Student: The target is an acyl carrier protein from Bradyrhizobium: MTDVRQGIVDIIKKVVKSASPVGQDADKSLLAGDLDSLDFASVLMAIEDEFDVSLQDVEIDDINTINKLADHVVRTKKTN

The starting binder is a nanobody: EVQLVESGGGLVQAGGSLRLSCVASGIILRRSVNAWYRQPPGNERDWVATIAYGMIKYADSVKGRFTVSRDNAKNTLYLQMNSLEPEDTATYYCWDKRHNIWGQGTLVTVSS

In silico complex, binder last:
């Protein structure tokens, strides 16, 4: 969990050009804050590559926060 | 080989409709961020629409008139253009962000 969560935070920092306070509230919706939908999609693509998981068929509401993303990645990796 | 091929462009009168297609080979569109761009004659390439993961976004100039969609079975990206205006005249390109590839473009001419 910790490595996955930090990896997600690092990806967001690299992809998002606006240097917002990413990681301060891991339960805040990324789409309600400073991320536009194009940047969010780019983050999801990078997460898929980093952790070798698929996010294609997952409801956006289930992965729209750092904690939800981390939980999903951890659950998906455990089933491998 | 990896390529994107646009089609469906042509000459249409103002108020008309066209449907553009972008067929992908060698890549899977749904694993990527896909977009339509257009280049009006003598101008720079402008963003039109993006589709990724179930999120869709449009440029303000085309909202309500254009609809982007994707057919995963055909590995094809579509742009439905309604209520066309002369200002929509441009070469339309599809783009795949993951591979950073563009199609060759399809010309849309809207006459008044």
């Amino acid at each position: 969990m910790t490595d996955v969560r930090q990896g997600i935070v690092d990806i967001i920092k690299k992809v998002v050009k606006s240097a917002s306070p990413v990681g301060q509230d891991a339960d805040k919706s990324l789409l309600a804050g400073d991320l536009d939908s194009l940047d969010f999609a780019s983050v999801l693509m990078a997460i898929e590559d980093e952790f070798d998981v698929s996010l294609q068929d997952v409801e956006i509401d289930d992965i729209n926060t750092i904690n939800k993303l981390a939980d999903h990645v951890v659950r998906t990796k455990k089933t491998n | 080989e990896v390529q994107l091929v646009e089609s469906g462009g042509g000459l249409v009168q103002a108020g008309g409709s066209l449907r553009l297609s972008c067929v992908a080979s060698g890549i899977i569109l749904r694993r990527s961020v896909n977009a339509w761009y257009r280049q009006p004659p003598g101008n720079e390439r402008d963003w039109v629409a993006t589709i990724a993961y179930g999120m869709i976004k449009y440029a303000d100039s085309v909202k309500g008139r254009f609809t982007v969609s994707r057919d995963n079975a055909k590995n094809t990206l579509y742009l439905q253009m309604n209520s066309l205006e002369p200002e929509d005249t441009a070469t339309y390109y599809c783009w795949d962000k993951r591979h950073n590839i563009w199609g060759q473009g399809t010309l849309v001419t809207v006459s008044s």

Where is the site?

Tutor: It covers the target's helical S37, L38, F40, A41, S42, L44, M45, E48, D49 and I60, plus loop residues L55 to E59. Numbering runs sequentially along each chain, with no antibody scheme. All structures and outcomes here are computed predictions, not assay measurements. The starting nanobody has no reliable placement on the target.

Student: What does Y53->F/G54->K do in the binder's CDR2?

Tutor: It ranks better and becomes the working design. A pose emerges, with F53 against the target's A41, L44, M45, E48, L55 and Q56. K54 lies along the target's D57, E59 and I60, forming a salt bridge with E59. A hydrophobic ring on a largely greasy patch and a positive charge beside an acidic loop both make sense, though their effects can't be separated here.

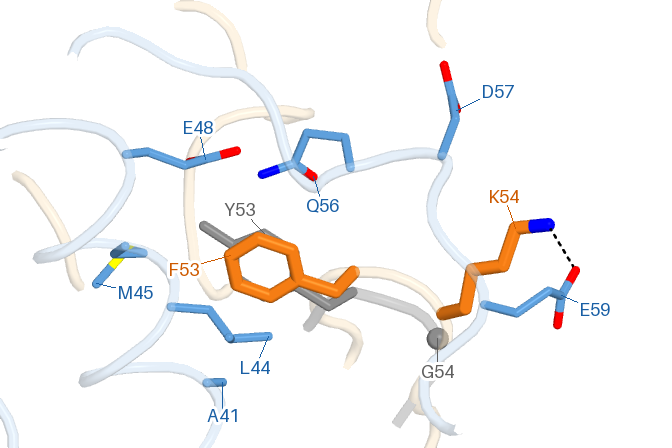
Y53->F/G54->K near the target's A41, L44, M45, E48 and E59, with old side chains gray, new ones orange and target residues blue. The close-ups each come from a single predicted structure, whose polar contacts are dashed; the text goes by what most predictions agree on, which may be fewer bonds.

Student: And K54->L/R98->V?

Tutor: This mutant ranks far worse, with no dependable pose. K54 pairs with the target's E59, while R98 in CDR3 rests on the target's M45 and pairs with E48 and D49. Leucine and valine cannot make those salt bridges, which probably matters on such an acidic surface.

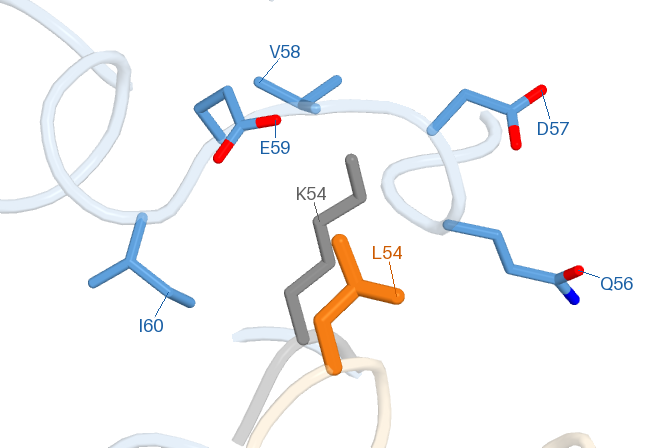
K54->L beside the target's Q56 to I60.

Student: What about R30->L/K54->F?

Tutor: Far worse too, and the placement becomes uncertain. R30 in CDR1 has a backbone hydrogen bond with the target's Q56 and a salt bridge with its D57. Replacing both R30 and K54 with hydrophobic residues plausibly leaves that acidic loop short of partners.

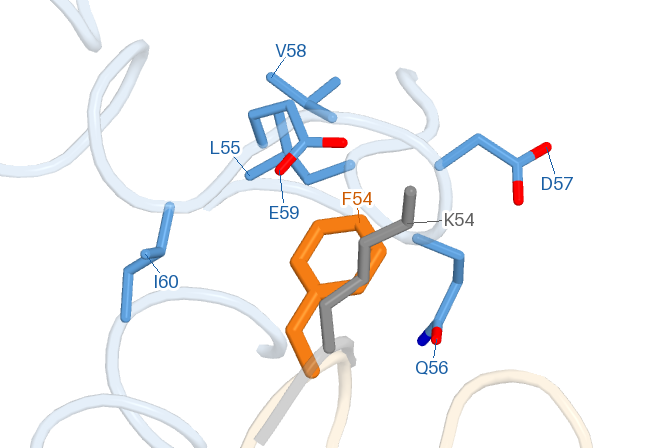
K54->F beside the target's L55 to I60.

Student: How does F53->L fare alone?

Tutor: It ranks far worse, and the model cannot settle on a pose. Leucine is hydrophobic too, so the patch around the target's A41, L44 and M45 seems to need the ring's size or flat shape.

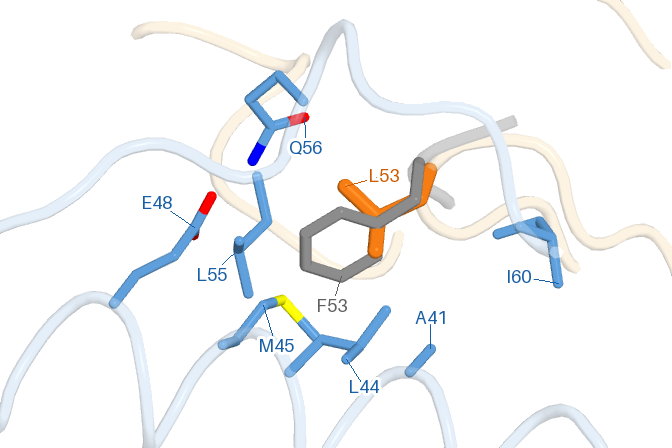
F53->L among the target's A41, L44, M45, E48 and L55.

Student: What happens with K57->D in the binder's CDR2?

Tutor: The mutant ranks better, so it is carried forward. Lysine only grazes the target's S37, whereas aspartate sits against it and makes a hydrogen bond. A short acceptor appears to suit that serine, even on an acidic target.

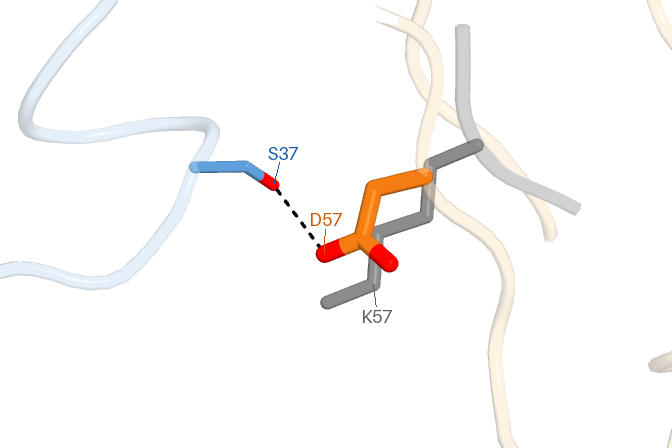
The binder's K57->D next to the target's S37.

Student: And R30->D/S32->G in CDR1?

Tutor: This ranks better and is the new working design. By now R30 only brushes the target's Q56, and S32 its M45. Neither replacement keeps a lasting contact, but the binder's R31 gains a backbone hydrogen bond with Q56. The benefit may be indirect, through how the loop sits.

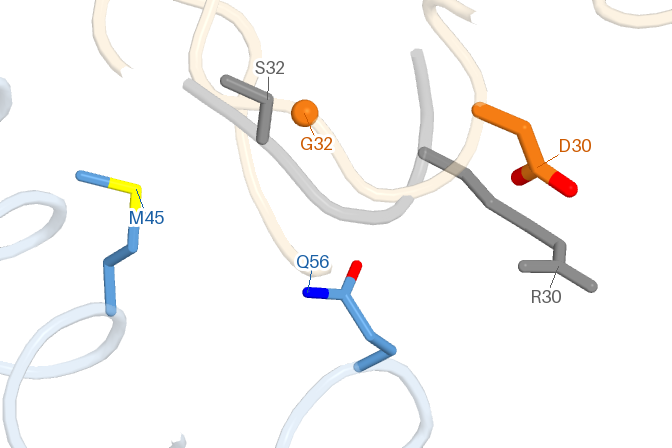
R30->D/S32->G near the target's M45 and Q56.

Student: What comes of A52->V/K97->Q?

Tutor: A far worse rank, without a trustworthy pose. A52 in CDR2 lightly touches the target's A41, and K97 in CDR3 leans on its M45. Branched valine might crowd the interface, or glutamine might cover M45 poorly, but the contacts don't say which.

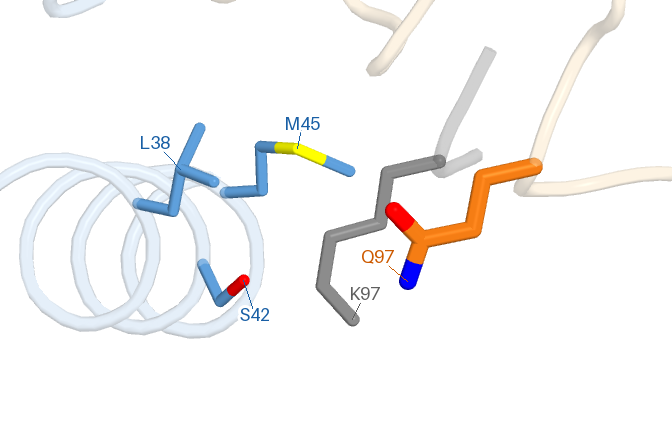
K97->Q near the target's L38, S42 and M45.

Student: How about T50->I/K97->M?

Tutor: It ranks better, and both mutations stay. In CDR2, I50 keeps threonine's contact with the target's L38 and adds S37, while M97 keeps the target's M45 and adds S42. Nonpolar side chains plausibly suit this helix face. The binder's framework W47 also reaches L38, and R31 and R98 gain salt bridges with the target's D57 and E48, respectively. Meanwhile, the binder's V33 eases off A41 and M45, and its M55 off A41.

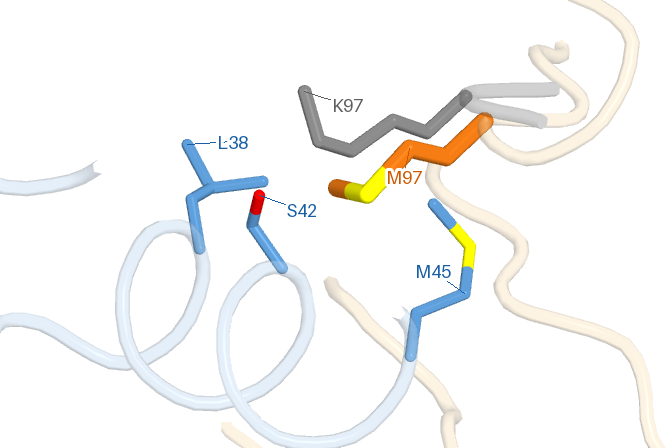
K97->M near the target's L38, S42 and M45.

Student: What does W95->I do in CDR3?

Tutor: It ranks about the same, so the working design keeps W95. Tryptophan only skims the target's L38, and isoleucine makes no consistent contact. Other contacts shuffle, with the binder's M97 trading the target's S42 for L38, but position 95 seems to carry little of the interface.

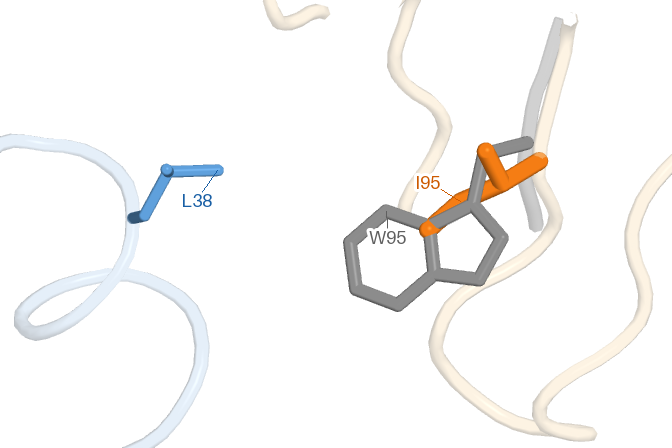
W95->I near the target's L38.

Student: And V33->Y/R98->Y?

Tutor: That mutant ranks far worse. Where CDR1's valine hardly meets the target, Y33 covers its A41, L44, M45 and E48 and hydrogen-bonds to E48. But the binder's F53 loses A41 and M45, suggesting that the rings compete for space. Y98 stays on M45, trading salt bridges with the target's E48 and D49 for a hydrogen bond to D49. R31 also loses its salt bridge. New contacts can come at the expense of more useful ones.

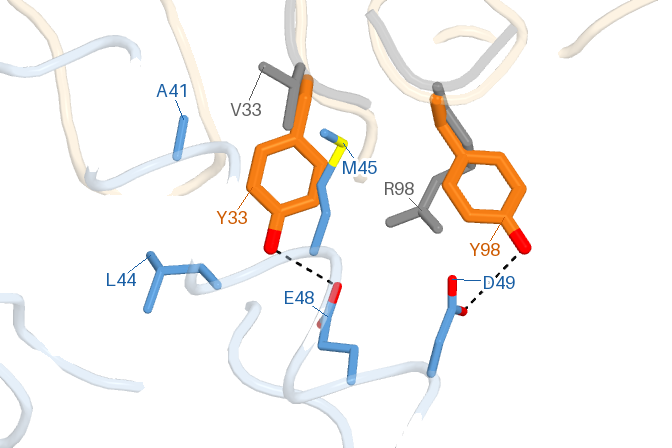
V33->Y/R98->Y near the target's A41, L44, M45, E48 and D49.

Student: What about K54->P/R98->K?

Tutor: It ranks far worse, and no convincing pose remains. Proline gives up the salt bridge with the target's E59 and may distort CDR2. Lysine keeps the charge at 98, though it may not span the target's E48 and D49 as arginine does. Either could be responsible.

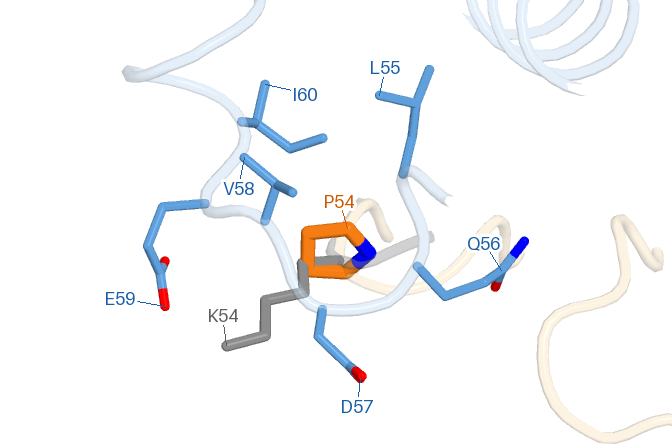
K54->P, laid onto the earlier design's pose, beside the target's L55 to I60.

Student: How does the binder fare with I50->W/D57->T?

Tutor: It ranks far worse. W50 keeps the target's L38 but loses S37, and T57 only grazes S37, without aspartate's hydrogen bond. The binder's W47 leaves L38, and R31 loses its bonds to the target's Q56 and D57. Tryptophan's bulk may shift the binder, on top of the lost hydrogen bond.

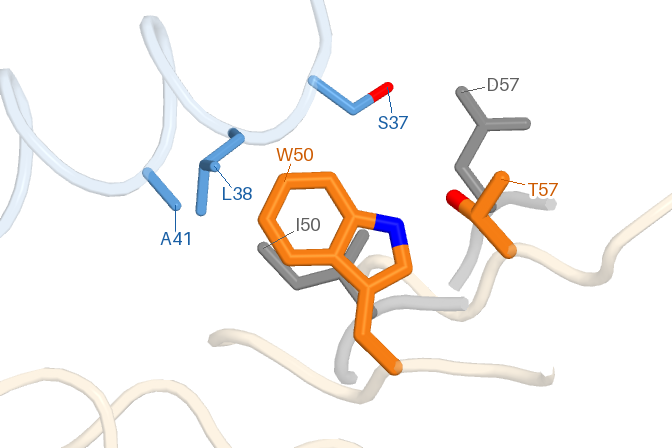
I50->W/D57->T near the target's S37, L38 and A41.

Student: What does F53->L do in the current working design?

Tutor: Again it ranks far worse, though this time a pose survives. Leucine holds the target's L44, L55 and Q56 but lets go of A41, M45 and E48. The binder's A52 and M55 move onto A41, apparently without compensating. This supports the idea that the ring spans a patch too wide for leucine.

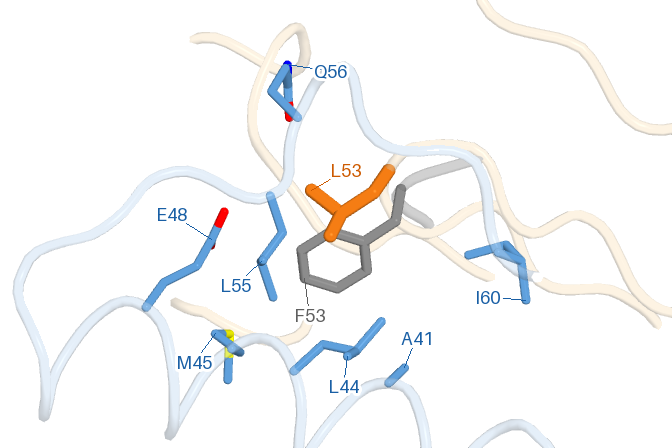
F53->L among the target's A41, L44, M45, E48, L55 and Q56.

Student: And R31->K/I50->V?

Tutor: The pair ranks better and becomes the working design. K31 retains the contact and backbone hydrogen bond with the target's Q56, but not arginine's salt bridge with the target's D57. V50 keeps L38 and releases S37, and R98 loses its salt bridge with the target's E48. The binder's V33 and M55 settle onto A41, so smaller side chains may allow a closer fit, though the contacts don't clearly explain the gain.

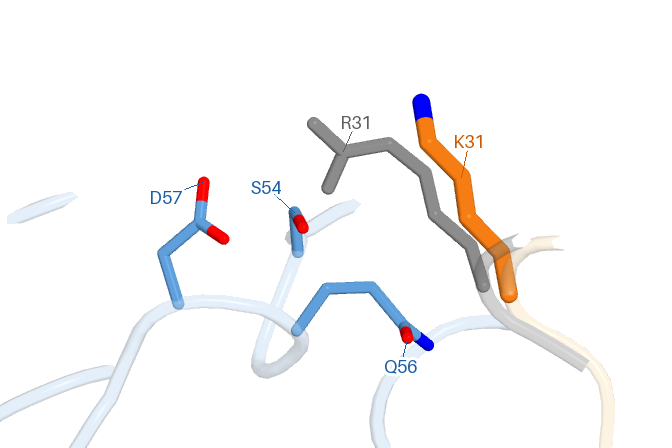
R31->K near the target's S54, Q56 and D57.

Student: What happens with F53->Y/K54->G, restoring the starting residues?

Tutor: It ranks worse. Y53 covers the same target residues as phenylalanine and adds hydrogen bonds to E48 and the backbone of M45. G54, however, loses hold of the target's D57 and E59, salt bridge included. That loss looks the likelier cause, although tyrosine could contribute.

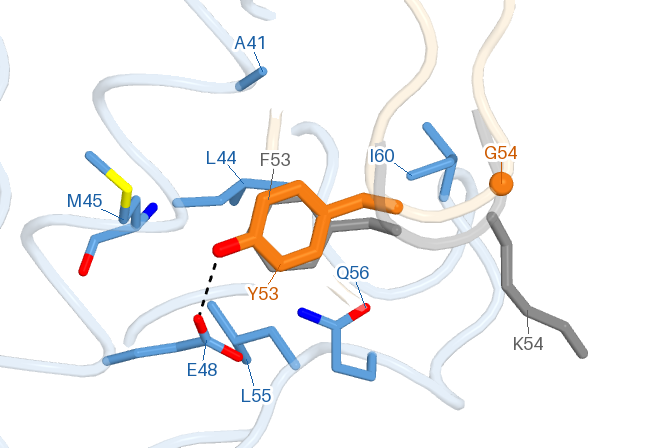
F53->Y/K54->G near the target's A41, L44, M45, E48, Q56 and I60.

Student: And K54->G/M97->K?

Tutor: This one ranks far worse. Glycine again abandons the target's D57 and E59. K97 keeps the target's S42 and M45 but lacks methionine's contact with L38, which the binder's W47 also leaves while W95 moves in. Weakening both the charge pairing and the hydrophobic contact may explain the size of the drop.

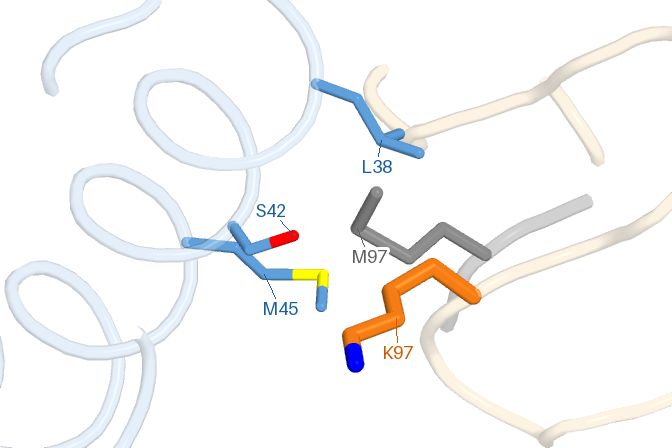
M97->K near the target's L38, S42 and M45.

Student: What about M55->L/R98->L?

Tutor: The mutant ranks far worse. In CDR2, methionine stretches across the target's S37, F40, A41 and I60, while the shorter, branched leucine keeps only S37 and I60. L98 still meets the target's M45 but cannot pair with D49. Lost reach and lost charge are both plausible causes.

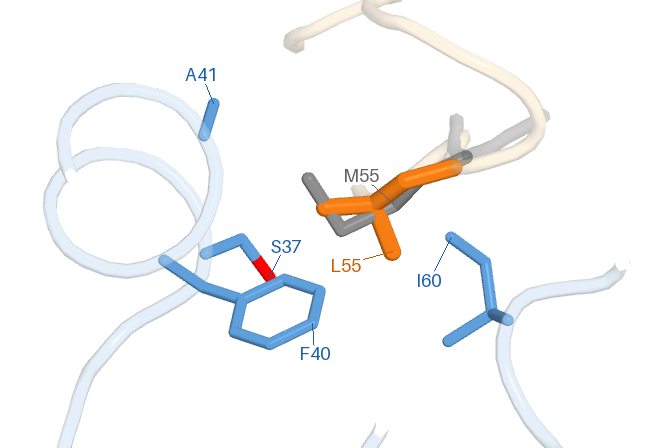
M55->L near the target's S37, F40, A41 and I60.

Student: How does K31->S/F53->S rank?

Tutor: Far worse, with the binder's position left uncertain. Serine at 31 could in principle keep a backbone hydrogen bond with the target's Q56, but serine at 53 is too small and polar to cover L44, M45 and L55. Given the leucine results, losing the ring is the stronger suspect.

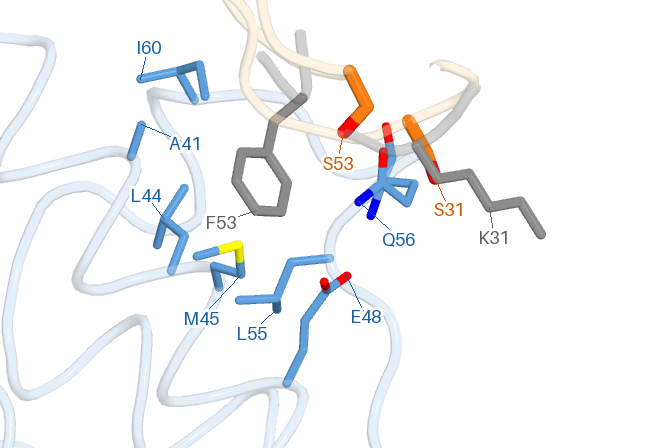
F53->S/K31->S, laid onto the earlier design's pose, near the target's L44, M45, L55 and Q56.

Student: Which design is best overall?

Tutor: The working design reached with R31->K/I50->V. It ranks far better than the start and has a confidently predicted interface. Altogether it carries R30->D/R31->K/S32->G/T50->V/Y53->F/G54->K/K57->D/K97->M.

Its sequence is: EVQLVESGGGLVQAGGSLRLSCVASGIILDKGVNAWYRQPPGNERDWVAVIAFKMIDYADSVKGRFTVSRDNAKNTLYLQMNSLEPEDTATYYCWDMRHNIWGQGTLVTVSS

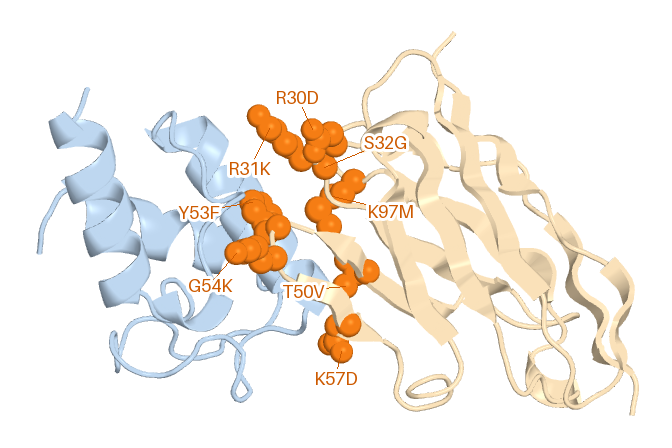
The final complex, with the target pale blue, the binder pale orange and side chains that differ from the start as orange spheres.

Student: So what does this target want from a binder?

Tutor: The predictions favor a hydrophobic center with charged partners at its edges. The clearest preference is an aromatic ring at binder position 53, over the target's A41, L44, M45 and L55. Around it, the binder's flexible M55 reaches the target's F40 and I60, M97 covers L38 and M45, compact V33 meets A41, and V50 and W47 rest on L38.

At the edges, they favor the binder's K54 against the target's E59 and R98 against its D49, although neither is changed alone. The binder's D57 supplies a short hydrogen-bond acceptor for the target's S37, and K31 holds the target's Q56 through a backbone hydrogen bond.

The predictions argue against leucine or serine at 53 and, from paired mutations, against removing the positive charges at 54 and 98, shortening M55, or putting bulky rings at 33 and 50.